Mutating a helical minibinder against a bacterial DUF3795 protein

The target is a bacterial DUF3795 domain-containing protein, or possibly one domain of it: MLFTPEMVAPCGLDCSLCAQAQLKDGPCPGCKKDDDNKPYFCAVLCEIINCEKRIQSGYAYCDECPDFPCEHVMEKETRYTSAYPRRESPLENLQIIRELGMDEFLRQEREQWTCKSCGGPISVHTGVCSACGGK

The starting design is a 77-residue minibinder: GSSEEEEAKKHIEKLKERFKEESKEAVKLLDDMKKAVEEEDAKKYRETYNEFLKEYGRELLESEELMKLWDYTFLIN

Predicted starting complex, target first:
Amino acid sequence: MLFTPEMVAPCGLDCSLCAQAQLKDGPCPGCKKDDDNKPYFCAVLCEIINCEKRIQSGYAYCDECPDFPCEHVMEKETRYTSAYPRRESPLENLQIIRELGMDEFLRQEREQWTCKSCGGPISVHTGVCSACGGK
Amino acid sequence: GSSEEEEAKKHIEKLKERFKEESKEAVKLLDDMKKAVEEEDAKKYRETYNEFLKEYGRELLESEELMKLWDYTFLIN
């Protein structure tokens, strides 16, 4: 299910915007869950989801860590603010969640990332709706 | 048949050159990955990329080729 608290990664990326979470067949369940549809990169190699400091301390999100923003978070920030057709900032996302709450963040995400033509989700990776190709 | 498709195939060929004297299994997986790109078989591309990562991903972390092929998992239809 997209645009739920469970789809917001500890790094601040919204997994609902990921092209692999929007697949009709075999959708990724988001970074916080573990099933066969989660890409190996995300499940095993990602330094944030597998961060021992975060896991041992019980932080739900990386901005709770005294070292925030660490080099791994900054790599995500740089890539998602500059490398894809649409811009996402995990730092800005976490700030919105901290200041306004998760429910308001998710309302803003639905408004920004819902296709106006068909109501399907827009992907940050492609810049278009996964259902109809619209913007 | 797109510029993204052709770029993905280039990165696959670069990885094949790195492994051609080291691992026939790596080259086989990369050939399977290239075939999935050519057939526009997105599911097979993602499955083969994941298999390649499982065996060789830790050796290639931060590789430009590996990250470009990761990005292609989002673009292939």
């Amino acid at each position: 299910m997209l645009f739920t608290p469970e789809m917001v990664a500890p790094c601040g990326l919204d997994c609902s915007l990921c092209a692999q979470a929007q697949l009709k067949d075999g959708p990724c369940p988001g970074c916080k869950k573990d099933d066969d549809n989660k890409p190996y990169f995300c499940a095993v190699l990602c330094e944030i989801i597998n961060c021992e400091k975060r896991i041992q301390s019980g932080y739900a999100y990386c901005d709770e860590c005294p070292d925030f923003p660490c080099e791994h978070v900054m790599e995500k920030e740089t890539r998602y603010t500059s490398a894809y057709p649409r811009r996402e900032s995990p730092l800005e996302n976490l700030q919105i969640i901290r200041e306004l709450g998760m429910d308001e963040f998710l309302r803003q995400e639905r408004e920004q990332w819902t296709c106006k033509s068909c109501g399907g989700p827009i992907s940050v990776h492609t810049g278009v709706c996964s259902a109809c190709g619209g913007k | 048949g797109s510029s993204e498709e052709e770029e993905a195939k280039k990165h696959i060929e670069k990885l094949k050159e790195r492994f051609k004297e080291e691992s026939k299994e790596a080259v086989k997986l990369l050939d399977d990955m290239k075939k999935a790109v050519e057939e526009e078989d997105a599911k097979k591309y993602r499955e083969t990329y994941n298999e390649f990562l499982k065996e060789y991903g830790r050796e290639l972390l931060e590789s430009e080729e590996l990250m470009k092929l990761w990005d292609y998992t989002f673009l292939i239809n």

All structures and changes in binding described here are computer predictions, not laboratory measurements.

The target site has a hydrophobic patch formed by Pro39, Tyr40, Phe41, Cys42 and Leu45, and a neighboring surface around Cys18, Ala19, Gln20 and His125. The binder lays its third helix against the target's Tyr40 and Leu45, while its fourth reaches from Phe41 to Gln20, Tyr84 and His125. Every mutation is in the binder, and each mutant is built on and compared with the current lead, the best design so far.

The first mutant combines Trp70 to Met with Phe74 to Leu and scores about level with the starting design, which stays the current lead. Met70 keeps the target's Phe41 but gives up Pro39 and Cys42, while Leu74 lets go of Cys18 and Ala19. Binder Glu62 gains a hydrogen bond to target His72, which may offset some of the lost packing.

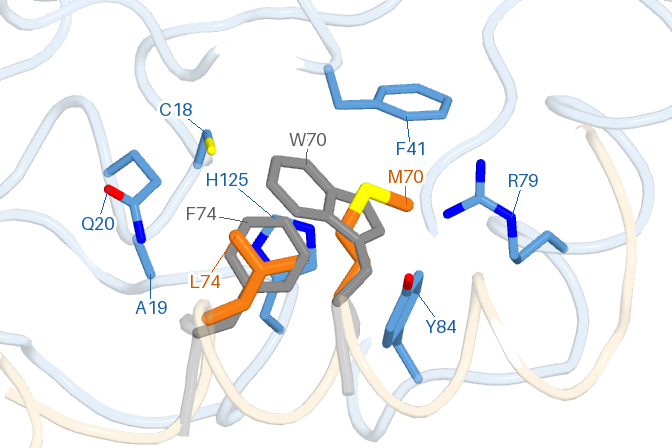
Trp70 to Met and Phe74 to Leu near target Gln20, Phe41 and His125, with old side chains in gray, new ones in orange and target residues in blue. Dashes in these pictures mark polar contacts in a single prediction; the text follows the consensus of the predictions, so the two can differ.

Arg58 to Ile, Asp71 to Gly and Phe74 to Ile together score far below the current lead. The original residues touch the target at Leu45, Tyr84 and the Gln20 surface, respectively. The mutant cannot be placed reliably on the target, so there are no new contacts to interpret, although glycine could plausibly loosen the fourth helix.

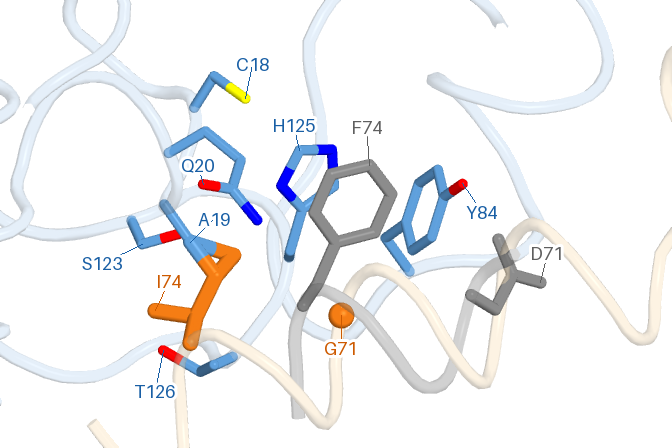
Asp71 to Gly and Phe74 to Ile, with target Gln20, Tyr84 and His125.

Leu61 to Lys with Glu62 to Lys is favored by the calculation and becomes the current lead. Both sit in the loop between the third and fourth helices. Position 61 stops touching target Leu45, while position 62, previously without a steady partner, forms a salt bridge with target Glu47. Facing that acid with a positive charge is the likely benefit, though the mutations are not tested separately.

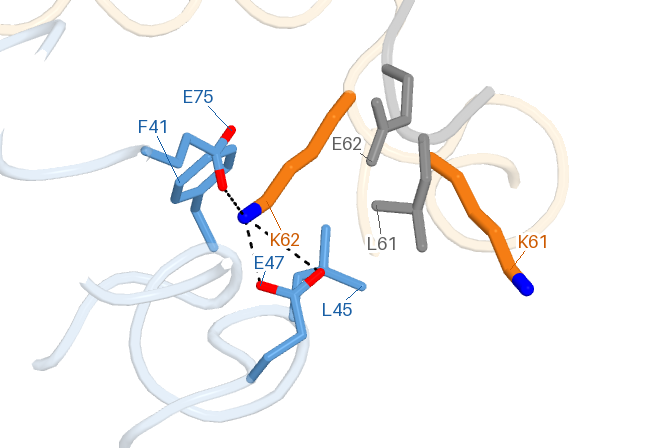
Leu61 to Lys and Glu62 to Lys, with target Leu45, Glu47 and Glu75.

A mutant carrying Leu53 to Gln and Trp70 to Phe is expected to be a much weaker binder. Gln53 still lies against the target's Tyr40, Phe41 and Leu45 and adds a hydrogen bond to the Phe41 backbone, while Phe70 no longer reaches target Cys42. The new bond may not repay the cost of putting a polar amide in a greasy patch.

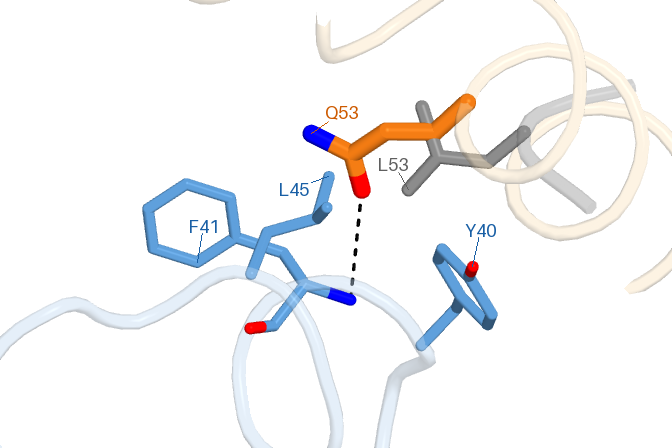
Leu53 to Gln beside target Tyr40, Phe41 and Leu45.

The calculation strongly disfavors Asp71 to Gln with Leu75 to Val, both in the fourth helix. Asp71 rests against target Tyr84 and hydrogen bonds to it, whereas Gln71 only grazes Tyr84 and Arg79. Val75 loses a faint contact with the target's His125 and Thr126. The missing hydrogen bond looks like the greater loss.

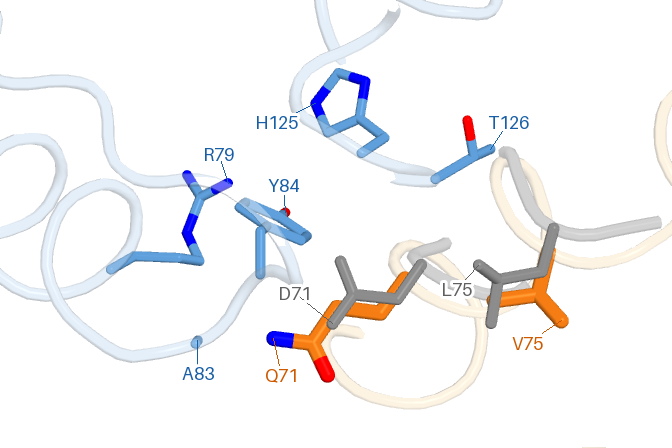
Asp71 to Gln and Leu75 to Val, with target Arg79, Tyr84 and His125.

In the third helix, Lys43 to Tyr plus Lys54 to Val scores below the current lead. Tyr43 gives up a salt bridge with target Asp25 and finds no replacement. Val54 still leans on target Tyr40, as the lysine does, so the lost charge pair is the more visible explanation.

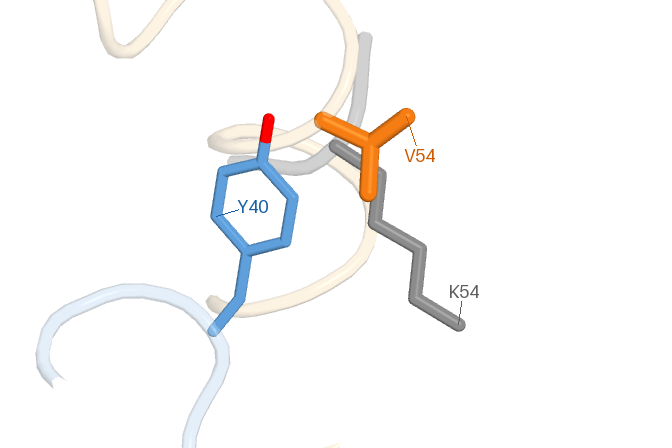
Lys54 to Val next to target Tyr40.

Pairing Trp70 to Val with Asp71 to Tyr gives a much weaker predicted binder. Of the tryptophan's target partners, valine keeps only Phe41. Tyr71 trades the hydrogen bond with target Tyr84 for one with the Ala83 backbone, and binder Thr73 loses its bond to target Gln20. Shrinking one residue while enlarging its neighbor may shift how the helix sits.

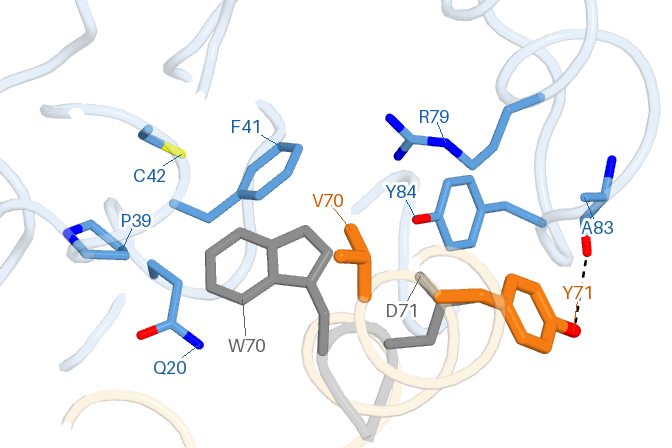
Trp70 to Val and Asp71 to Tyr, with target Phe41, Ala83 and Tyr84.

Leu53 to Ser with Trp70 to Gln scores far below the current lead. Ser53 retains target Tyr40 but loses Phe41 and Leu45, and Gln70 retains target Phe41 but loses Pro39 and Cys42. These smaller, polar side chains probably leave the hydrophobic patch poorly covered.

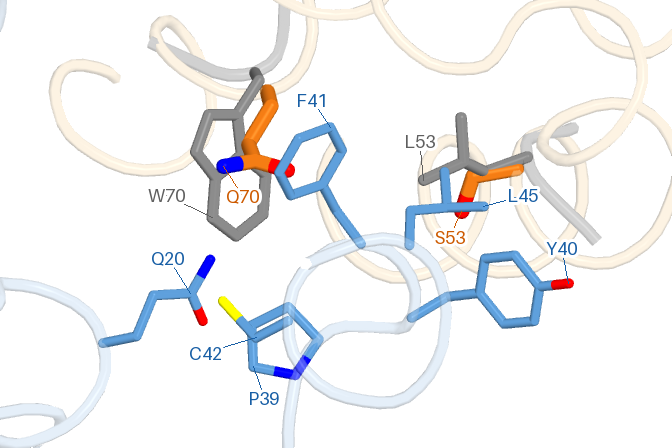
Leu53 to Ser and Trp70 to Gln around target Pro39, Tyr40, Phe41 and Leu45.

Arg46 to Ala and Leu66 to Ile are heavily disfavored as a pair. Ala46 no longer reaches target Leu23, while Ile66 keeps the leucine's contact with target Phe41. Farther along the binder, Thr73 and Phe74 both disengage from target Gln20, suggesting that the disturbance spreads beyond the mutated positions.

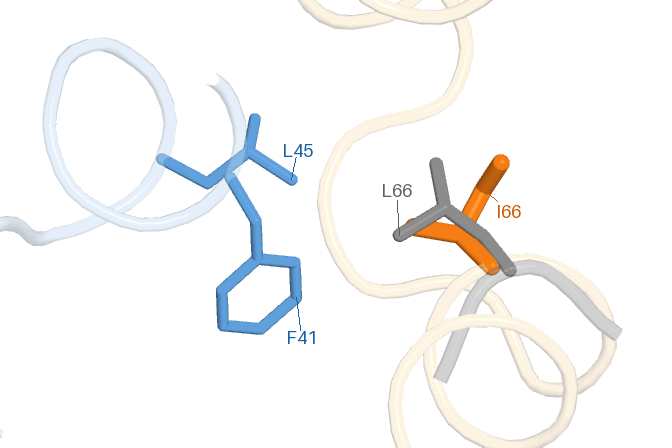
Leu66 to Ile near target Phe41 and Leu45.

With Lys62 to Arg and Leu75 to Phe, the design is expected to bind much more weakly. Arg62 keeps the salt bridge to target Glu47 and adds one to Glu75, but it also comes close to the target's positively charged Lys76 and Arg79. Repulsion may outweigh the extra pairing. Phe75, despite its size, only brushes target His125.

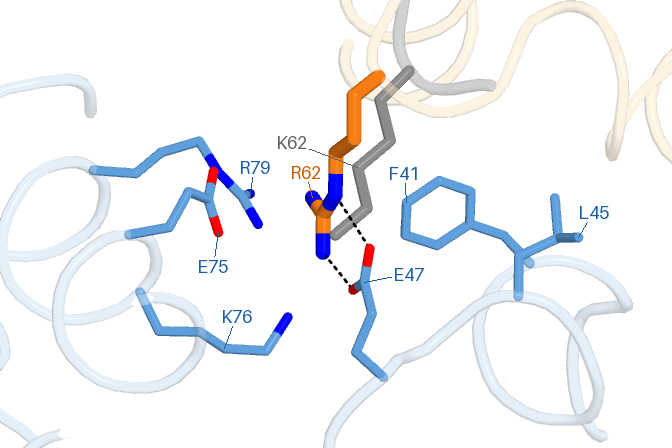
Lys62 to Arg among target Glu47, Glu75, Lys76 and Arg79.

Changing the binder's Phe19 to Tyr and Ala42 to Gly yields a mutant that scores above the current lead and replaces it. Neither position, in the first and third helices respectively, has a steady target contact before or after. Elsewhere, binder Arg46 settles against target Gln20 and binder Arg58 hydrogen bonds to target Tyr40. The effect appears indirect, and the contacts do not show how it arises.

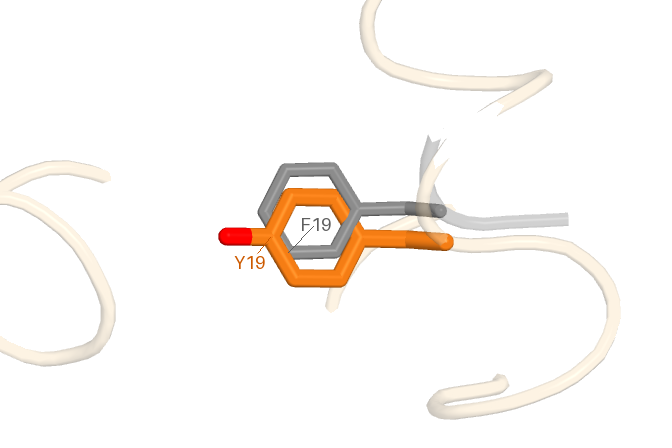
Phe19 to Tyr, with no target residue close enough to draw.

Met67 to Gln with Phe74 to Asn is strongly disfavored by the calculation. Position 67 leaves target Phe41 to hydrogen bond with Arg79, and Asn74 bonds to target Gln20 but loses Cys18. The binder's Leu66 and Trp70 also come away from Phe41. The new polar contacts seem a poor exchange for packing around that ring.

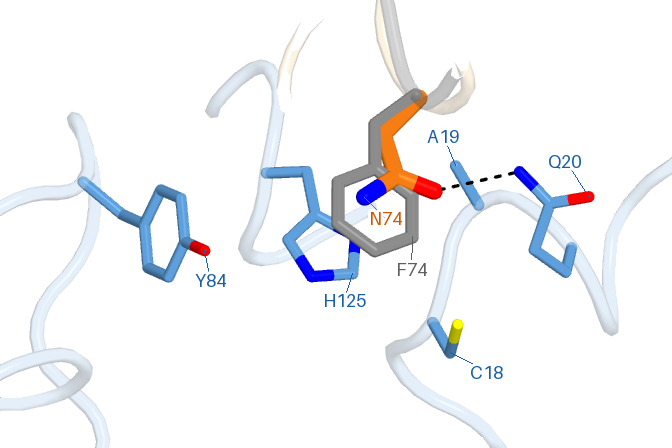
Phe74 to Asn, with target Cys18, Ala19, Gln20 and His125.

The mutant with Tyr49 to Phe, Lys61 to Leu and Leu75 to Asn is expected to be a stronger binder and becomes the current lead. Lys61, which by now pairs with target Glu47, reverts to a leucine resting on target Leu45, and binder Lys62 gains a salt bridge to target Glu75. Phe49 loses a marginal contact with target Phe41, and Asn75 remains at the fringe of the interface. The loop may benefit from dividing the work between packing and charge pairing, but no single mutation can be credited.

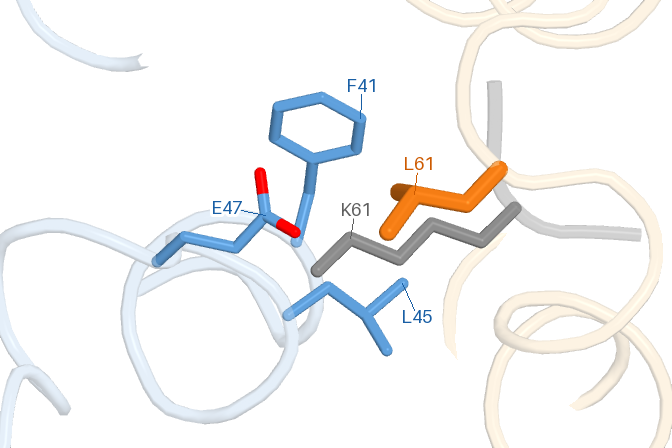
Lys61 to Leu beside target Phe41, Leu45 and Glu47.

Arg58 to Glu, Trp70 to Ile and Thr73 to Ser together score far below the current lead. Each thins the interface: Glu58 hardly reaches target Leu45, Ile70 loses target Pro39 and Cys42, and Ser73 no longer hydrogen bonds to target Gln20 despite keeping a hydroxyl. Any of these losses could contribute.

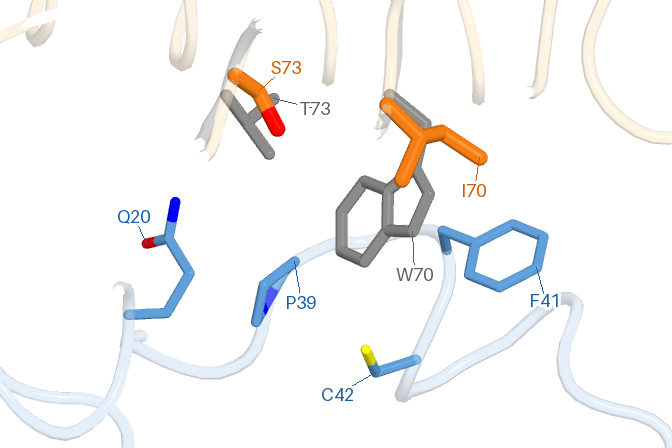
Trp70 to Ile and Thr73 to Ser, with target Gln20, Pro39, Phe41 and Cys42.

Gly57 to Trp with Leu61 to His is predicted to weaken binding greatly. The tryptophan presses on target Leu45, which the glycine only skims, but His61 has no steady contact and binder Leu53 also loses Leu45. The bulky ring may displace existing packing instead of adding to it.

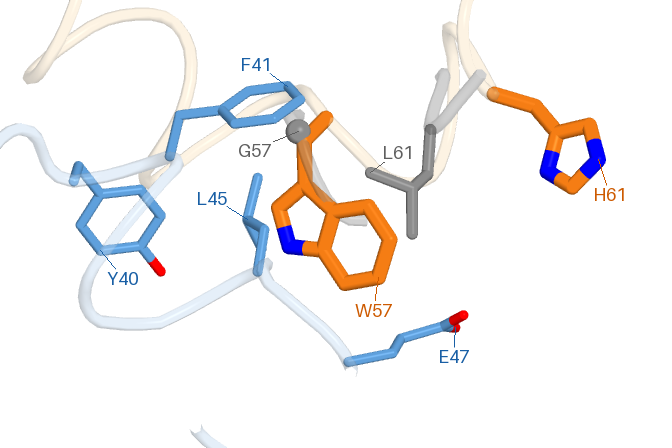
Gly57 to Trp and Leu61 to His near target Tyr40, Phe41 and Leu45.

Lys28 to Arg and Asp32 to Glu leave the prediction essentially unchanged, and the current lead stays. Both mutations preserve charge and lie in the second helix, with no steady target contact in either form, which probably explains the indifference.

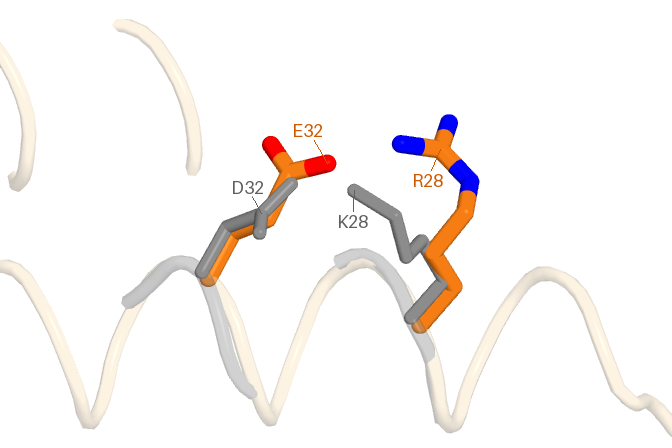
Lys28 to Arg and Asp32 to Glu, with no target residue near enough to show.

The calculation heavily disfavors the combination of Leu53 to Glu, Lys62 to Arg and Phe74 to Leu. Glu53 hydrogen bonds to the backbone of target Phe41 but loses Leu45. Arg62 keeps target Glu47 and swaps the Glu75 salt bridge for a hydrogen bond to His72, while Leu74 loses target Cys18. Since Leu74 appears in an earlier neutral mutant, suspicion falls more on the arginine and on placing an acid against the hydrophobic patch.

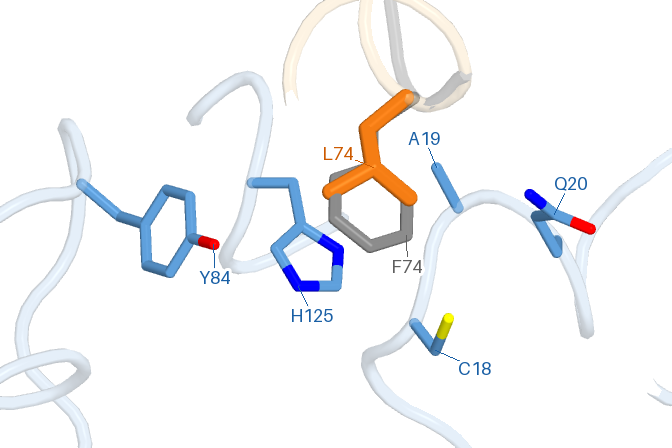
Phe74 to Leu, with target Cys18, Ala19, Gln20 and His125.

Lys54 to Leu with Leu61 to Gly scores far below the current lead. Leu54 maintains the contact with target Tyr40, but Gly61 loses target Leu45, and binder Lys62 ends up near the like charge of target Arg79. An earlier lead tolerates losing that Leu45 contact, so added loop flexibility or the removal of Lys54 may matter as well.

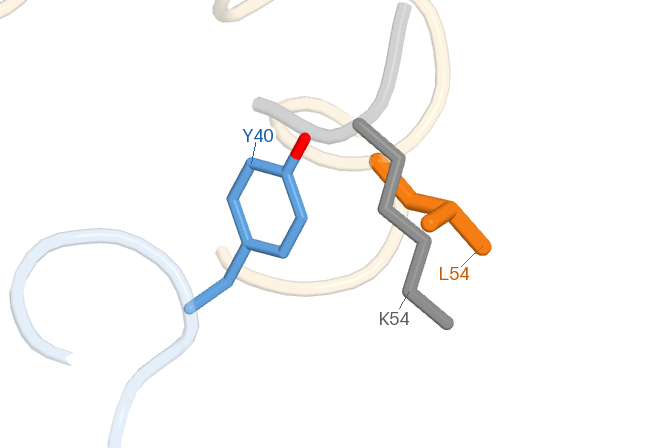
Lys54 to Leu against target Tyr40.

The best design overall carries Phe19 to Tyr, Ala42 to Gly, Tyr49 to Phe, Glu62 to Lys and Leu75 to Asn, with position 61 back at leucine. It scores far above the starting design, and its interface is predicted with confidence.

Its sequence is: GSSEEEEAKKHIEKLKERYKEESKEAVKLLDDMKKAVEEEDGKKYRETFNEFLKEYGRELLKSEELMKLWDYTFNIN

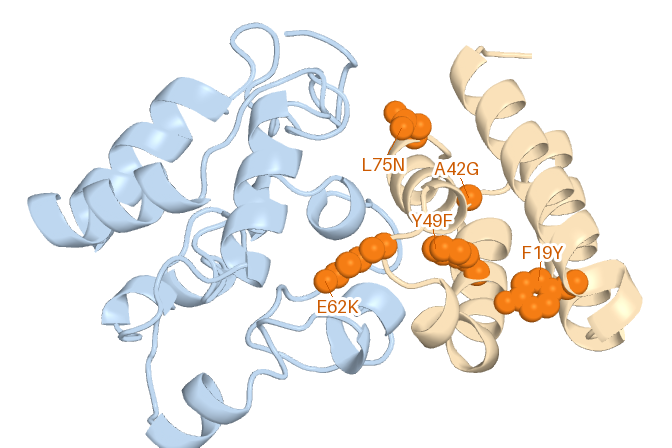
The final complex, with the target in pale blue, the binder in pale orange and side chains that differ from the start as orange spheres.

Against this target, the predictions favor hydrophobic cover over Tyr40, Phe41 and Leu45, supplied by the binder's Leu53, Leu61, Met67 and Trp70 and flanked by its Asn50, Lys54 and Arg58. Binder Phe74 covers the target surface from Cys18 to Gln20 along with His125. Large nonpolar side chains appear to suit positions 70 and 74, though they need not be aromatic, since methionine and leucine together are tolerated.

Around that core, the predictions favor matched polar partners. Binder Lys62 pairs with target Glu47 and Glu75, binder Lys43 with target Asp25, binder Asp71 with target Arg79 and Tyr84, and binder Thr73 with target Gln20. The long side chain of binder Arg46 lies along the target's Gln20 and Leu23.

The calculation disfavors mutants with polar residues at binder positions 53, 67 or 74, with valine, isoleucine, glutamine or phenylalanine at 70, or with Asp71 replaced. The same goes for tryptophan at 57, glycine or histidine at 61, and arginine at 62. These mutations all come in combinations, so each warning is an inference. The recurring pattern is that a new hydrogen bond seldom makes up, in predicted binding, for disturbed hydrophobic packing.